# Fitting a nanobody to the helices of a Zn-ribbon protein

A methionine stood out from one of the target's helices, its flexible, greasy side chain surrounded by the framework of a nanobody. The target was a DUF2116 family Zn-ribbon domain-containing protein from a Bacteroidales bacterium. Every structure and binding outcome described here was computed rather than measured.

Target sequence: MGYDKNIRKMPVCLECGNRIRYGRTDKKFCCEDCRTKHHNDLARAGRSFRNKVIAIINRNYEILDGILRMGMDSADLVDLSALGFAPGMVTSYRHIGKHDVFTCYDIKYIMTKTRIYSIVKINNLSVNLQIKTEMKDQ

Starting nanobody: EVQLVESGGGQVETGGSLRLSCQASGSNEPLEVYAWFRQRPGKEREFVATIPPDESETTYGSSVKGRFTISRDNAKSTVYLQMNSLKPEDTAVYYCYALFKNGTSWGQGTQVTVSS

Computed backbone of the complex, before any changes:
């Protein structure tokens, strides 16, 4: 009776689901192998998500770079979306004057609800200075 | 790295048809999006059509919608542009564009001339 009641109050392992037979009632894993596997799986999932986000930003960069190589400095967001552009996936944003100014790595642009324009590749050492200078020229 | 070669350009009368092809080579990666752009005489390059990998959502520029059809053959790494009801305003150099995971590529262009 008492032995069975004590066993029933022990927690289950978060990894394998087996009831933990010994130790404190706040123990989370039945063994070191289960604890290690659980934490390794969580770390792997975290890295996978960040890589997916980076891949989306990289795709945006390739689209913008390809547009620049064609000699274009603007495009409709509908056309960009057809190429796979994801407008919310940027590396930086600033609201400067009347404009929403974005960057994707070393490419800067202004975005409205329907278009992007003033697309330019900038020097990484001068990103913030070039944004301020171009805004002043507007 | 990826090379795109357009073909099928030429001269055609108003109301006629042409089919452009663009073959991709030199890539170890799947091509994701194909597109066509064009540059008319004295004009900037402009969007014509796109086709995604699953072919489910083609998109067309307003001046060509209903007359042009984009399609792709993934086994041949080839994209096509069927141009019907051609007008003199369609006279341009047509450029193929491909997006893949780690880059983009542009073709050298093919001339299409539509005579009155």
């Amino acid at each position: 009776m008492g032995y069975d009641k004590n066993i029933r109050k022990m927690p289950v392992c978060l990894e394998c689901g087996n009831r933990i037979r010994y130790g404190r009632t706040d123990k989370k894993f039945c063994c070191e192998d289960c604890r290690t596997k659980h934490h390794n799986d969580l770390a792997r999932a975290g890295r996978s998500f960040r890589n997916k986000v980076i891949a989306i930003i990289n795709r945006n960069y390739e689209i913008l770079d390809g547009i620049l190589r064609m000699g274009m400095d603007s495009a409709d967001l509908v056309d960009l979306s057809a190429l796979g552009f994801a407008p919310g996936m940027v590396t930086s944003y600033r609201h400067i004057g009347k404009h929403d100014v974005f960057t994707c790595y070393d490419i800067k642009y202004i975005m409205t609800k329907t278009r992007i324009y003033s697309i330019v590749k900038i020097n990484n050492l001068s990103v913030n200075l070039q944004i301020k200078t171009e805004m002043k020229d507007q | 790295e990826v090379q795109l070669v357009e073909s099928g350009g030429g001269q055609v009368e108003t109301g006629g048809s042409l089919r452009l092809s663009c073959q991709a080579s030199g890539s170890n990666e799947p091509l994701e999006v194909y597109a066509w752009f064009r540059q008319r005489p004295g004009k900037e390059r402009e969007f014509v059509a796109t086709i995604p990998p699953d072919e489910s959502e083609t998109t067309y520029g307003s001046s060509v919608k209903g007359r042009f059809t984009i399609s792709r053959d993934n086994a041949k790494s080839t994209v096509y542009l069927q141009m019907n009801s051609l007008k003199p305003e369609d006279t341009a150099v047509y450029y193929c564009y491909a997006l893949f995971k780690n880059g983009t590529s542009w073709g050298q262009g093919t001339q299409v001339t539509v005579s009155s």

Residues are numbered sequentially along each chain, with no antibody numbering scheme. The methionine was the target's M70, and the binder's R45, Y95 and W106 rested against it. The binder's CDR3 loop lay along target residues R59, E62, I63 and R69, while E32 in CDR1 formed a salt bridge with R59. On a second helical stretch, the target's D79 met the binder's F47, its A82 met T50 and T59 of CDR2, and its L83 met V33 and Y97.

A script chose the substitutions. Each candidate was built on the best design so far, the incumbent, and compared with it.

## CDR3 and the surface facing A82 and L83

Swapped into the starting design, A35->D + L99->Q impaired predicted binding. The binder's L99 had rested against the target's R59 and I63, and A35 had grazed the target's L83. The candidate could not be placed on the target with confidence. Both substitutions put polar groups near hydrophobic side chains, a plausible cost, but their effects could not be separated.

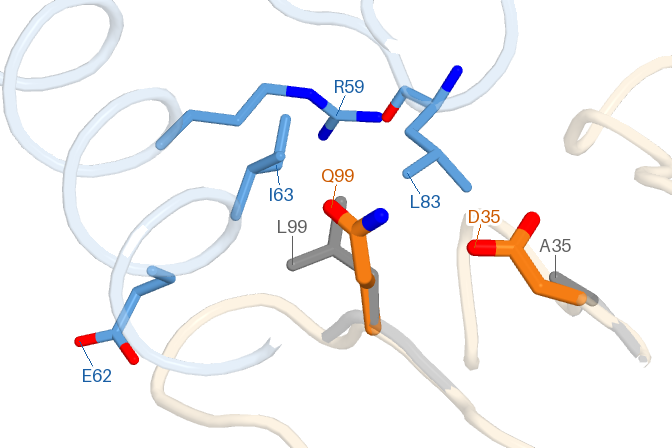
L99->Q + A35->D overlaid on the earlier pose near target R59, E62, I63 and L83, with old side chains in gray, new ones in orange and target residues in blue. These views use one predicted model apiece and draw its polar contacts as dashes; the text follows the consensus of the predictions, so the two can differ.

For the S105->L candidate, the interface was predicted to bind about as well as before. Serine at this CDR3 position only brushed the target's R69, and leucine did the same. The extra hydrophobic bulk apparently found nothing useful to cover, and S105 stayed.

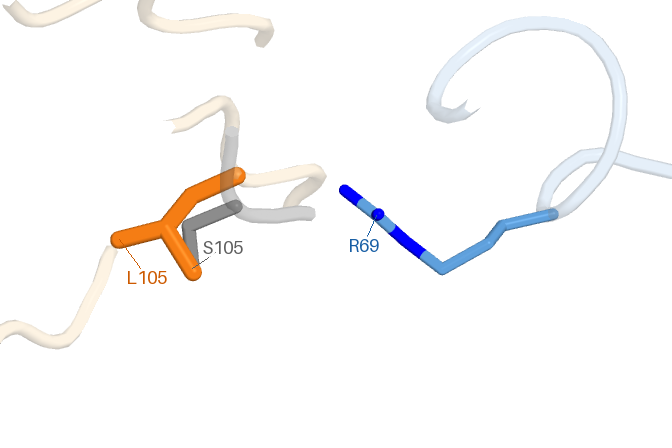
S105->L beside the target's R69.

T50->M was called worse for predicted binding. The short threonine in CDR2 had sat against the target's A82, whereas methionine left no reliable pose. Alanine's tiny side chain lets a partner approach closely, so a longer residue opposite it may have had too little room. The binder kept T50.

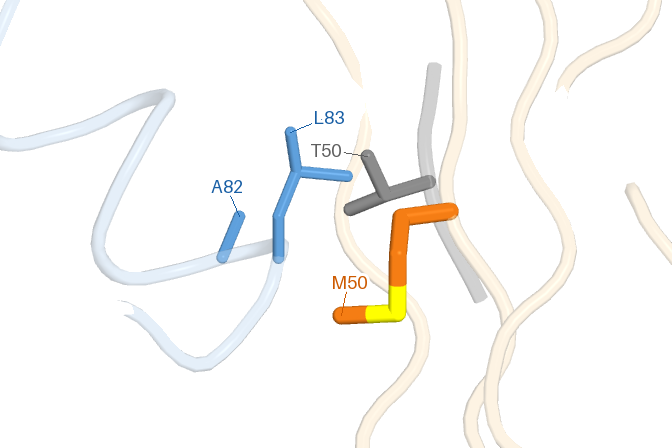
T50->M with the target's A82 and L83.

Introduced into the incumbent, V33->L left modelled binding essentially unchanged. Valine in CDR1 leaned on the target's L83, and so did leucine. One aliphatic contact seemed as good as the other, and the substitution was not kept.

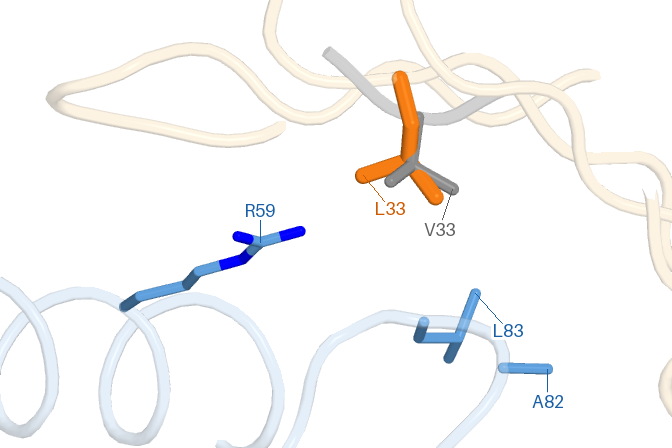
V33->L near the target's R59, A82 and L83.

With L99->F + T104->S, the interface was expected to bind worse. Besides the contacts of L99 with the target's R59 and I63, the incumbent had T104 lying against the target's E62 and hydrogen bonding to R69. No dependable pose emerged for the candidate. A rigid ring may have fitted poorly, or the threonine's methyl group may have been missed. Both substitutions were dropped.

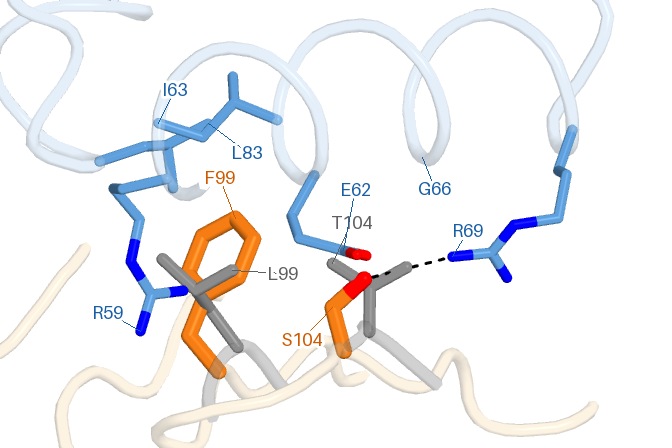
L99->F + T104->S among the target's R59, E62, I63, G66, R69 and L83.

## Around the target's A82 and E62

The computed call on P52->Q was better binding. Proline in CDR2 had made no lasting contact with the target, but glutamine formed a hydrogen bond to the backbone of the target's A82. Carbonyls near the end of a helix often lack a partner, and glutamine has the reach and the donor group to supply one, which probably explains the gain. This candidate became the incumbent.

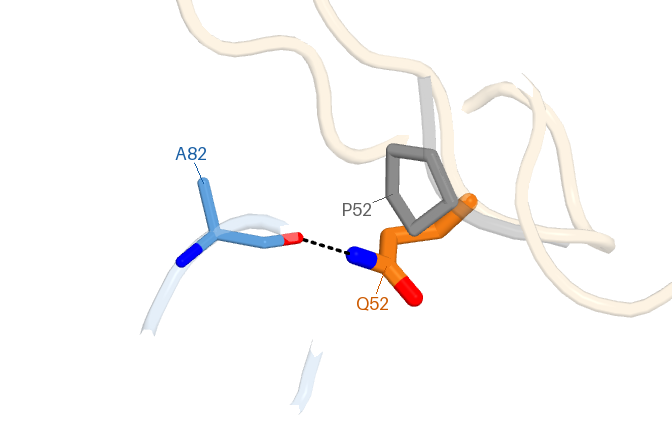
P52->Q beside the target's A82.

Added to that incumbent, T104->N boosted predicted binding. Threonine had touched the target's E62 and hydrogen bonded to R69. Asparagine kept the bonds to R69, including the one from its own backbone, and added bonds to the target's D65 and to both the side chain and backbone of E62. An amide can donate and accept at once, which seems well suited to this cluster of acidic and basic residues.

Elsewhere, the binder's F37 lost contact with the target's M72, and its R45 lost a hydrogen bond to the backbone of M70. N104 was carried forward despite those losses.

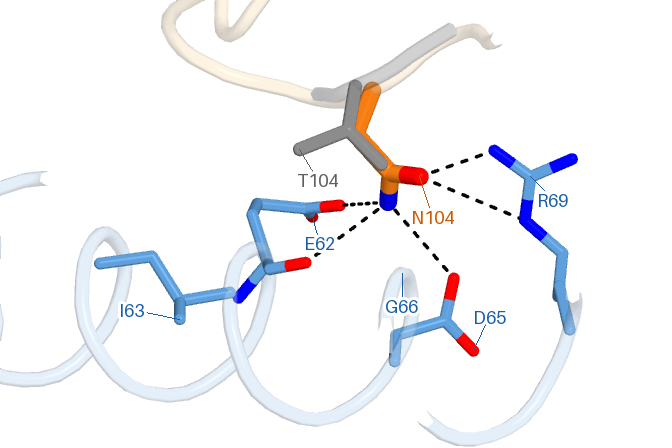
T104->N among the target's E62, I63, D65, G66 and R69.

For the Y97->K + N102->T candidate, the interface was modelled to bind far worse. The binder's Y97 had spanned the site, hydrogen bonding to the backbone of the target's E62 and resting on L83. The candidate adopted a different pose, in which K97 formed a salt bridge with the target's D79, and T102 lacked the faint contact that N102 had made with E62. Losing the tyrosine is the likelier cause, though it was not tested alone. A new salt bridge was no guarantee of a better design, and the incumbent stood.

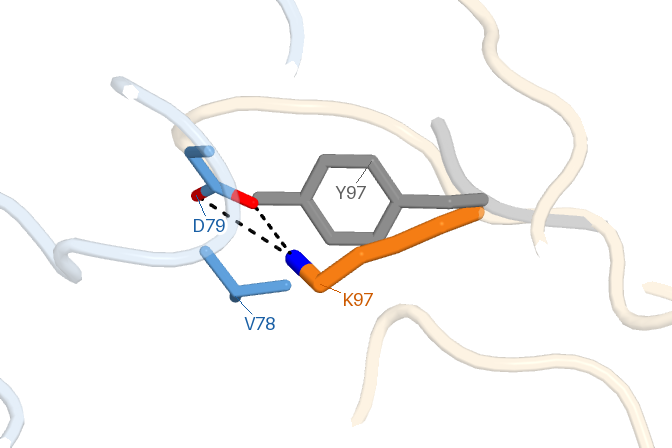
Y97->K near the target's V78 and D79, with the old binder overlaid on the new pose.

V33->N drew a call of no real difference in predicted binding. In this incumbent, valine only skimmed the target's R59 and L83. Asparagine made a hydrogen bond to R59, and the binder's Y95 regained contact with the target's M70. The exposed bond may simply have replaced bonds to water. V33 remained.

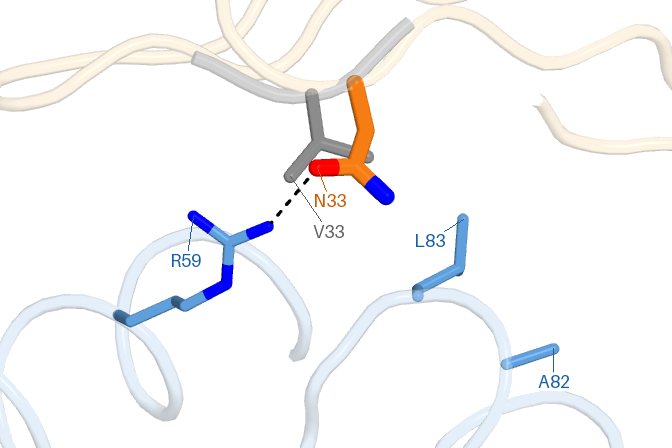
V33->N with the target's R59, A82 and L83.

## Along the CDR3 and CDR2 loops

Swapped into the incumbent, F100->W + N102->G strengthened computed binding. Both CDR3 positions lay just within reach of the target's E62, before and after. The contact that was gained came elsewhere, between the binder's Y95 and the target's M70, but it had also appeared with V33->N to no benefit. The contacts therefore did not explain the improvement. Both substitutions were carried forward.

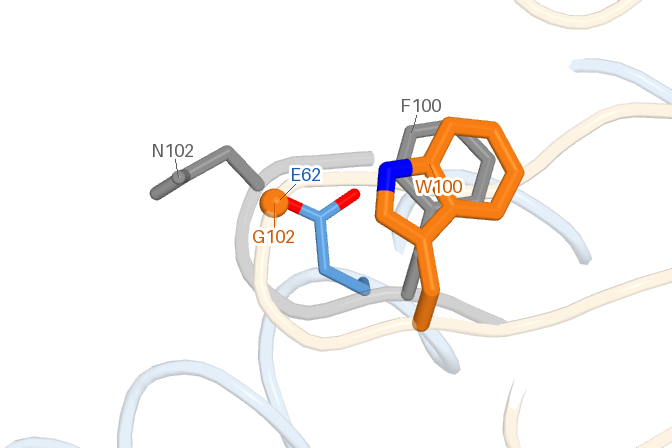
F100->W + N102->G near the target's E62.

With Q52->H + T59->F, the interface was predicted to bind better. Histidine preserved the hydrogen bond to the backbone of the target's A82, and phenylalanine at binder position 59 lay against A82 as threonine had. The binder's Y97, meanwhile, lost contact with the target's L83. The two rings may have enclosed the small alanine more snugly, although neither could take the credit alone. The pair joined the incumbent.

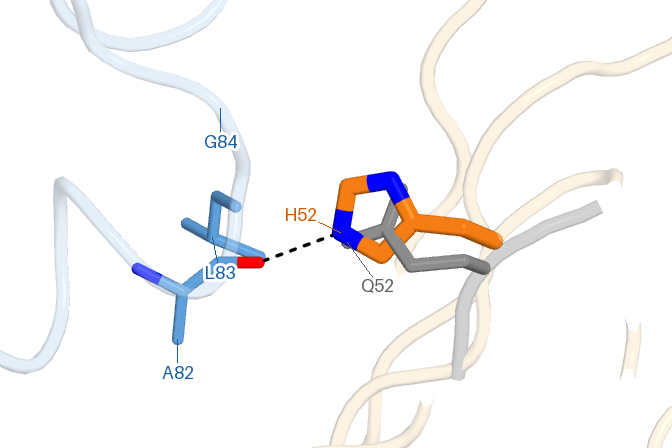
Q52->H with the target's A82, L83 and G84.

The call on T50->D was far worse predicted binding. Threonine had still been nestled against the target's A82, and with aspartate there was no trustworthy pose. Aspartate is similar in size, so the likely problem was burying a charge against a methyl group. Together with the methionine result, this suggested a position suited to something both compact and uncharged. T50 stayed.

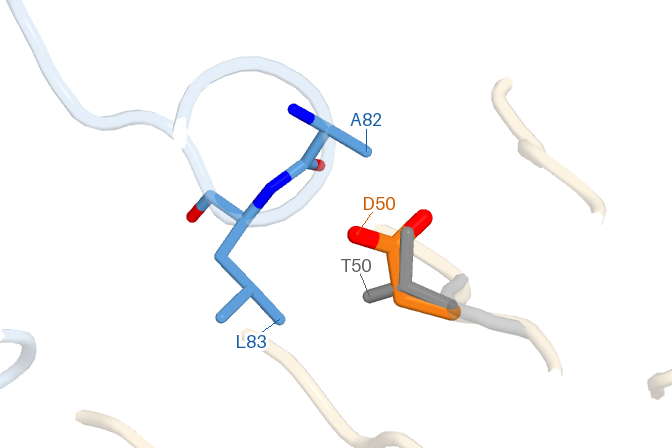
T50->D overlaid on the earlier pose, beside the target's A82 and L83.

Placed in the incumbent, G103->N did not appreciably alter expected binding. Glycine and asparagine each made only glancing contact with the target's E62. Unlike the amide next door at binder position 104, this one found no hydrogen bond to the target, and it was not retained.

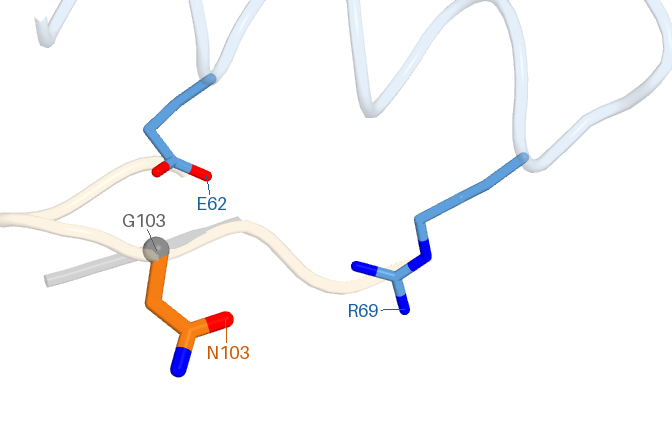
G103->N near the target's E62 and R69.

## CDR1 and its neighbours, from R59 to L83

For the A35->S + S105->G candidate, the interface was computed to bind much as before. Binder position 35 still grazed the target's L83, and position 105 still brushed R69. The binder's Y97 recovered its contact with L83, with no evident benefit. Small residues seemed to be tolerated at both positions, and the incumbent was unchanged.

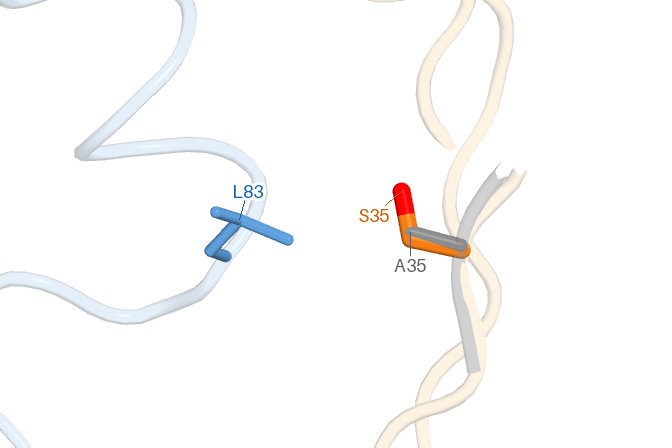
A35->S beside the target's L83.

A35->L was called far worse for modelled binding. Alanine had only just reached the target's L83, and leucine yielded no convincing pose. Since serine had been tolerated here, crowding is a reasonable inference, either against the target or within the nanobody. A light contact need not mean there is space to fill. The binder kept A35.

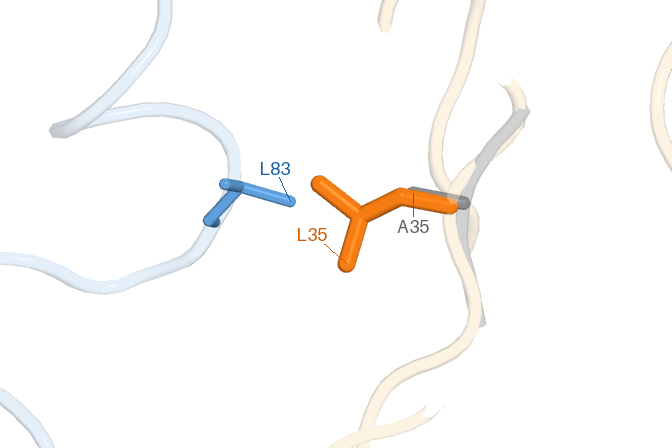
A35->L overlaid on the earlier pose, next to the target's L83.

Introduced into the incumbent, E32->Y + L99->V severely impaired predicted binding. The binder's E32 had paired with the target's R59, while L99 had lain across R59, E62 and I63. Neither replacement held a steady contact, the pose shifted, and the binder's N104 no longer rested against E62. Tyrosine removed a complementary charge and valine shortened a hydrophobic side chain, so either could have loosened this end of the interface. Neither was kept.

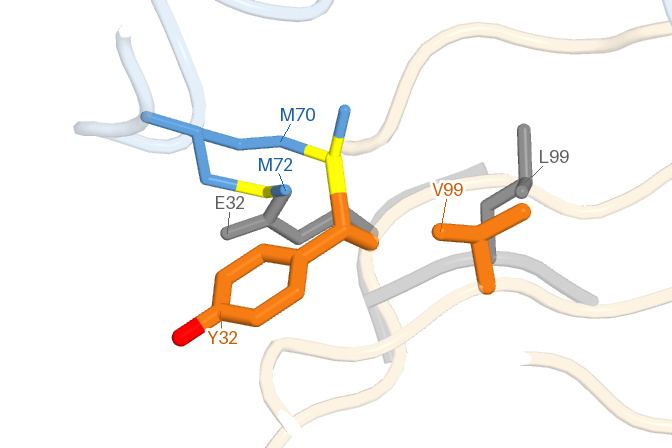
L99->V + E32->Y with the target's M70 and M72, the old binder overlaid on the new pose.

With H52->E, the interface was expected to bind far worse. Histidine's hydrogen bond to the backbone of the target's A82 disappeared, and glutamate found no stable contact in its place. Glutamine and histidine can both donate to a carbonyl oxygen, whereas proline and charged glutamate cannot. That pattern pointed to a preference for a donor, with the negative charge perhaps adding a penalty. H52 remained.

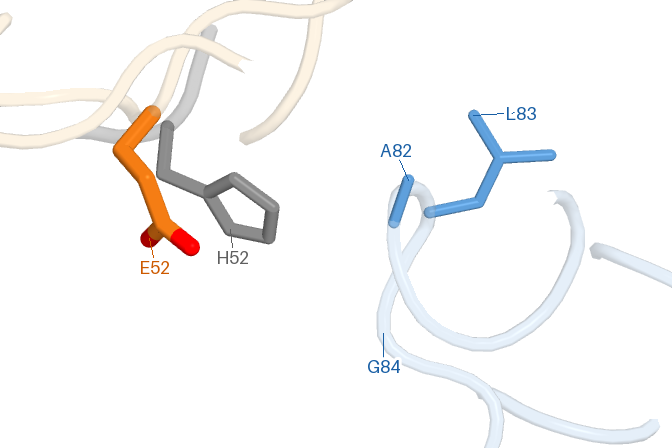
H52->E near the target's A82, L83 and G84.

The computed call on V33->F + T50->M was far worse binding. V33 had skimmed the target's R59 and L83, T50 had sat against A82, and the candidate had no reliable placement. Methionine alone had already hurt in the starting design. The bulky phenylalanine may have added to the crowding, but the incumbent had changed since then, so its share was uncertain. The pair was discarded.

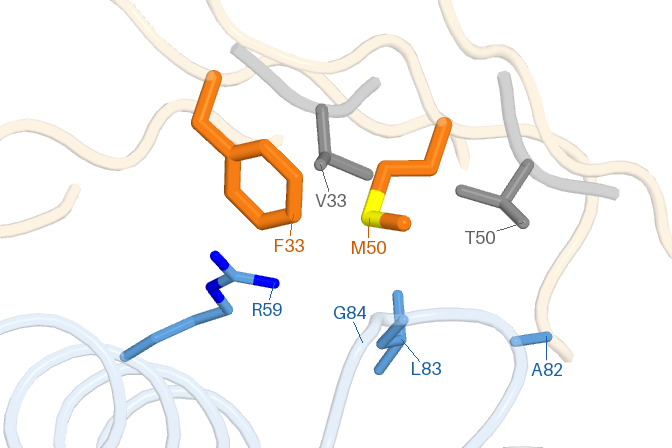
T50->M + V33->F among the target's R59, A82, L83 and G84.

## The whole interface

The best design overall was the one that emerged from Q52->H + T59->F. Relative to the start it carried P52->H + T59->F + F100->W + N102->G + T104->N. It was predicted to bind far better than the starting nanobody, and its interface was modelled with confidence.

Final nanobody: EVQLVESGGGQVETGGSLRLSCQASGSNEPLEVYAWFRQRPGKEREFVATIHPDESETFYGSSVKGRFTISRDNAKSTVYLQMNSLKPEDTAVYYCYALWKGGNSWGQGTQVTVSS

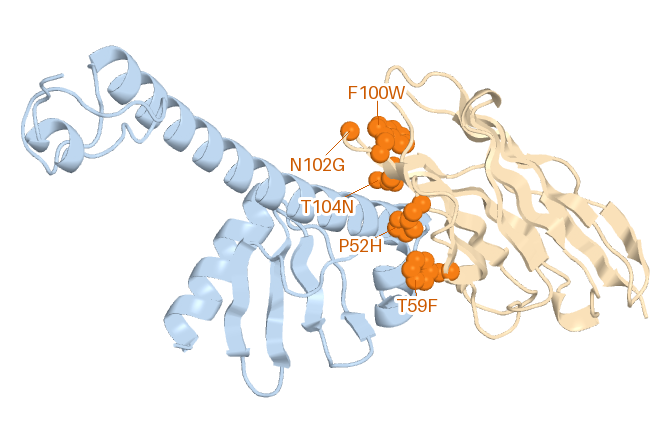
The whole final complex, with the target in pale blue, the binder in pale orange and side chains that differ from the start as orange spheres.

Along the target's charged helix, the predictions favored asparagine at binder position 104, where it could hydrogen bond with E62, D65 and R69. They also favored keeping the acidic E32 opposite the target's R59, the aliphatic L99 across R59, E62 and I63, and Y97 bonded to the backbone of E62, although those three binder residues were only ever changed alongside another.

Around the target's A82, the favored arrangement was a hydrogen bond donor at binder position 52 and a compact, uncharged threonine at 50, with phenylalanine at 59 supported as part of a pair with H52. Large framework side chains, never varied, completed the interface: F37 on the target's L83, F47 on D79 and A82, R45 on M70 and M72, and W106 on G66 and M70. The binder's W100 and G102 were favored together, for no clear structural reason.

The predictions were largely indifferent to leucine or asparagine at binder position 33 and to the substitutions tried at 103 and 105. They argued against leucine's bulk at 35, a long or acidic side chain at 50, and an acid in place of the donor at 52.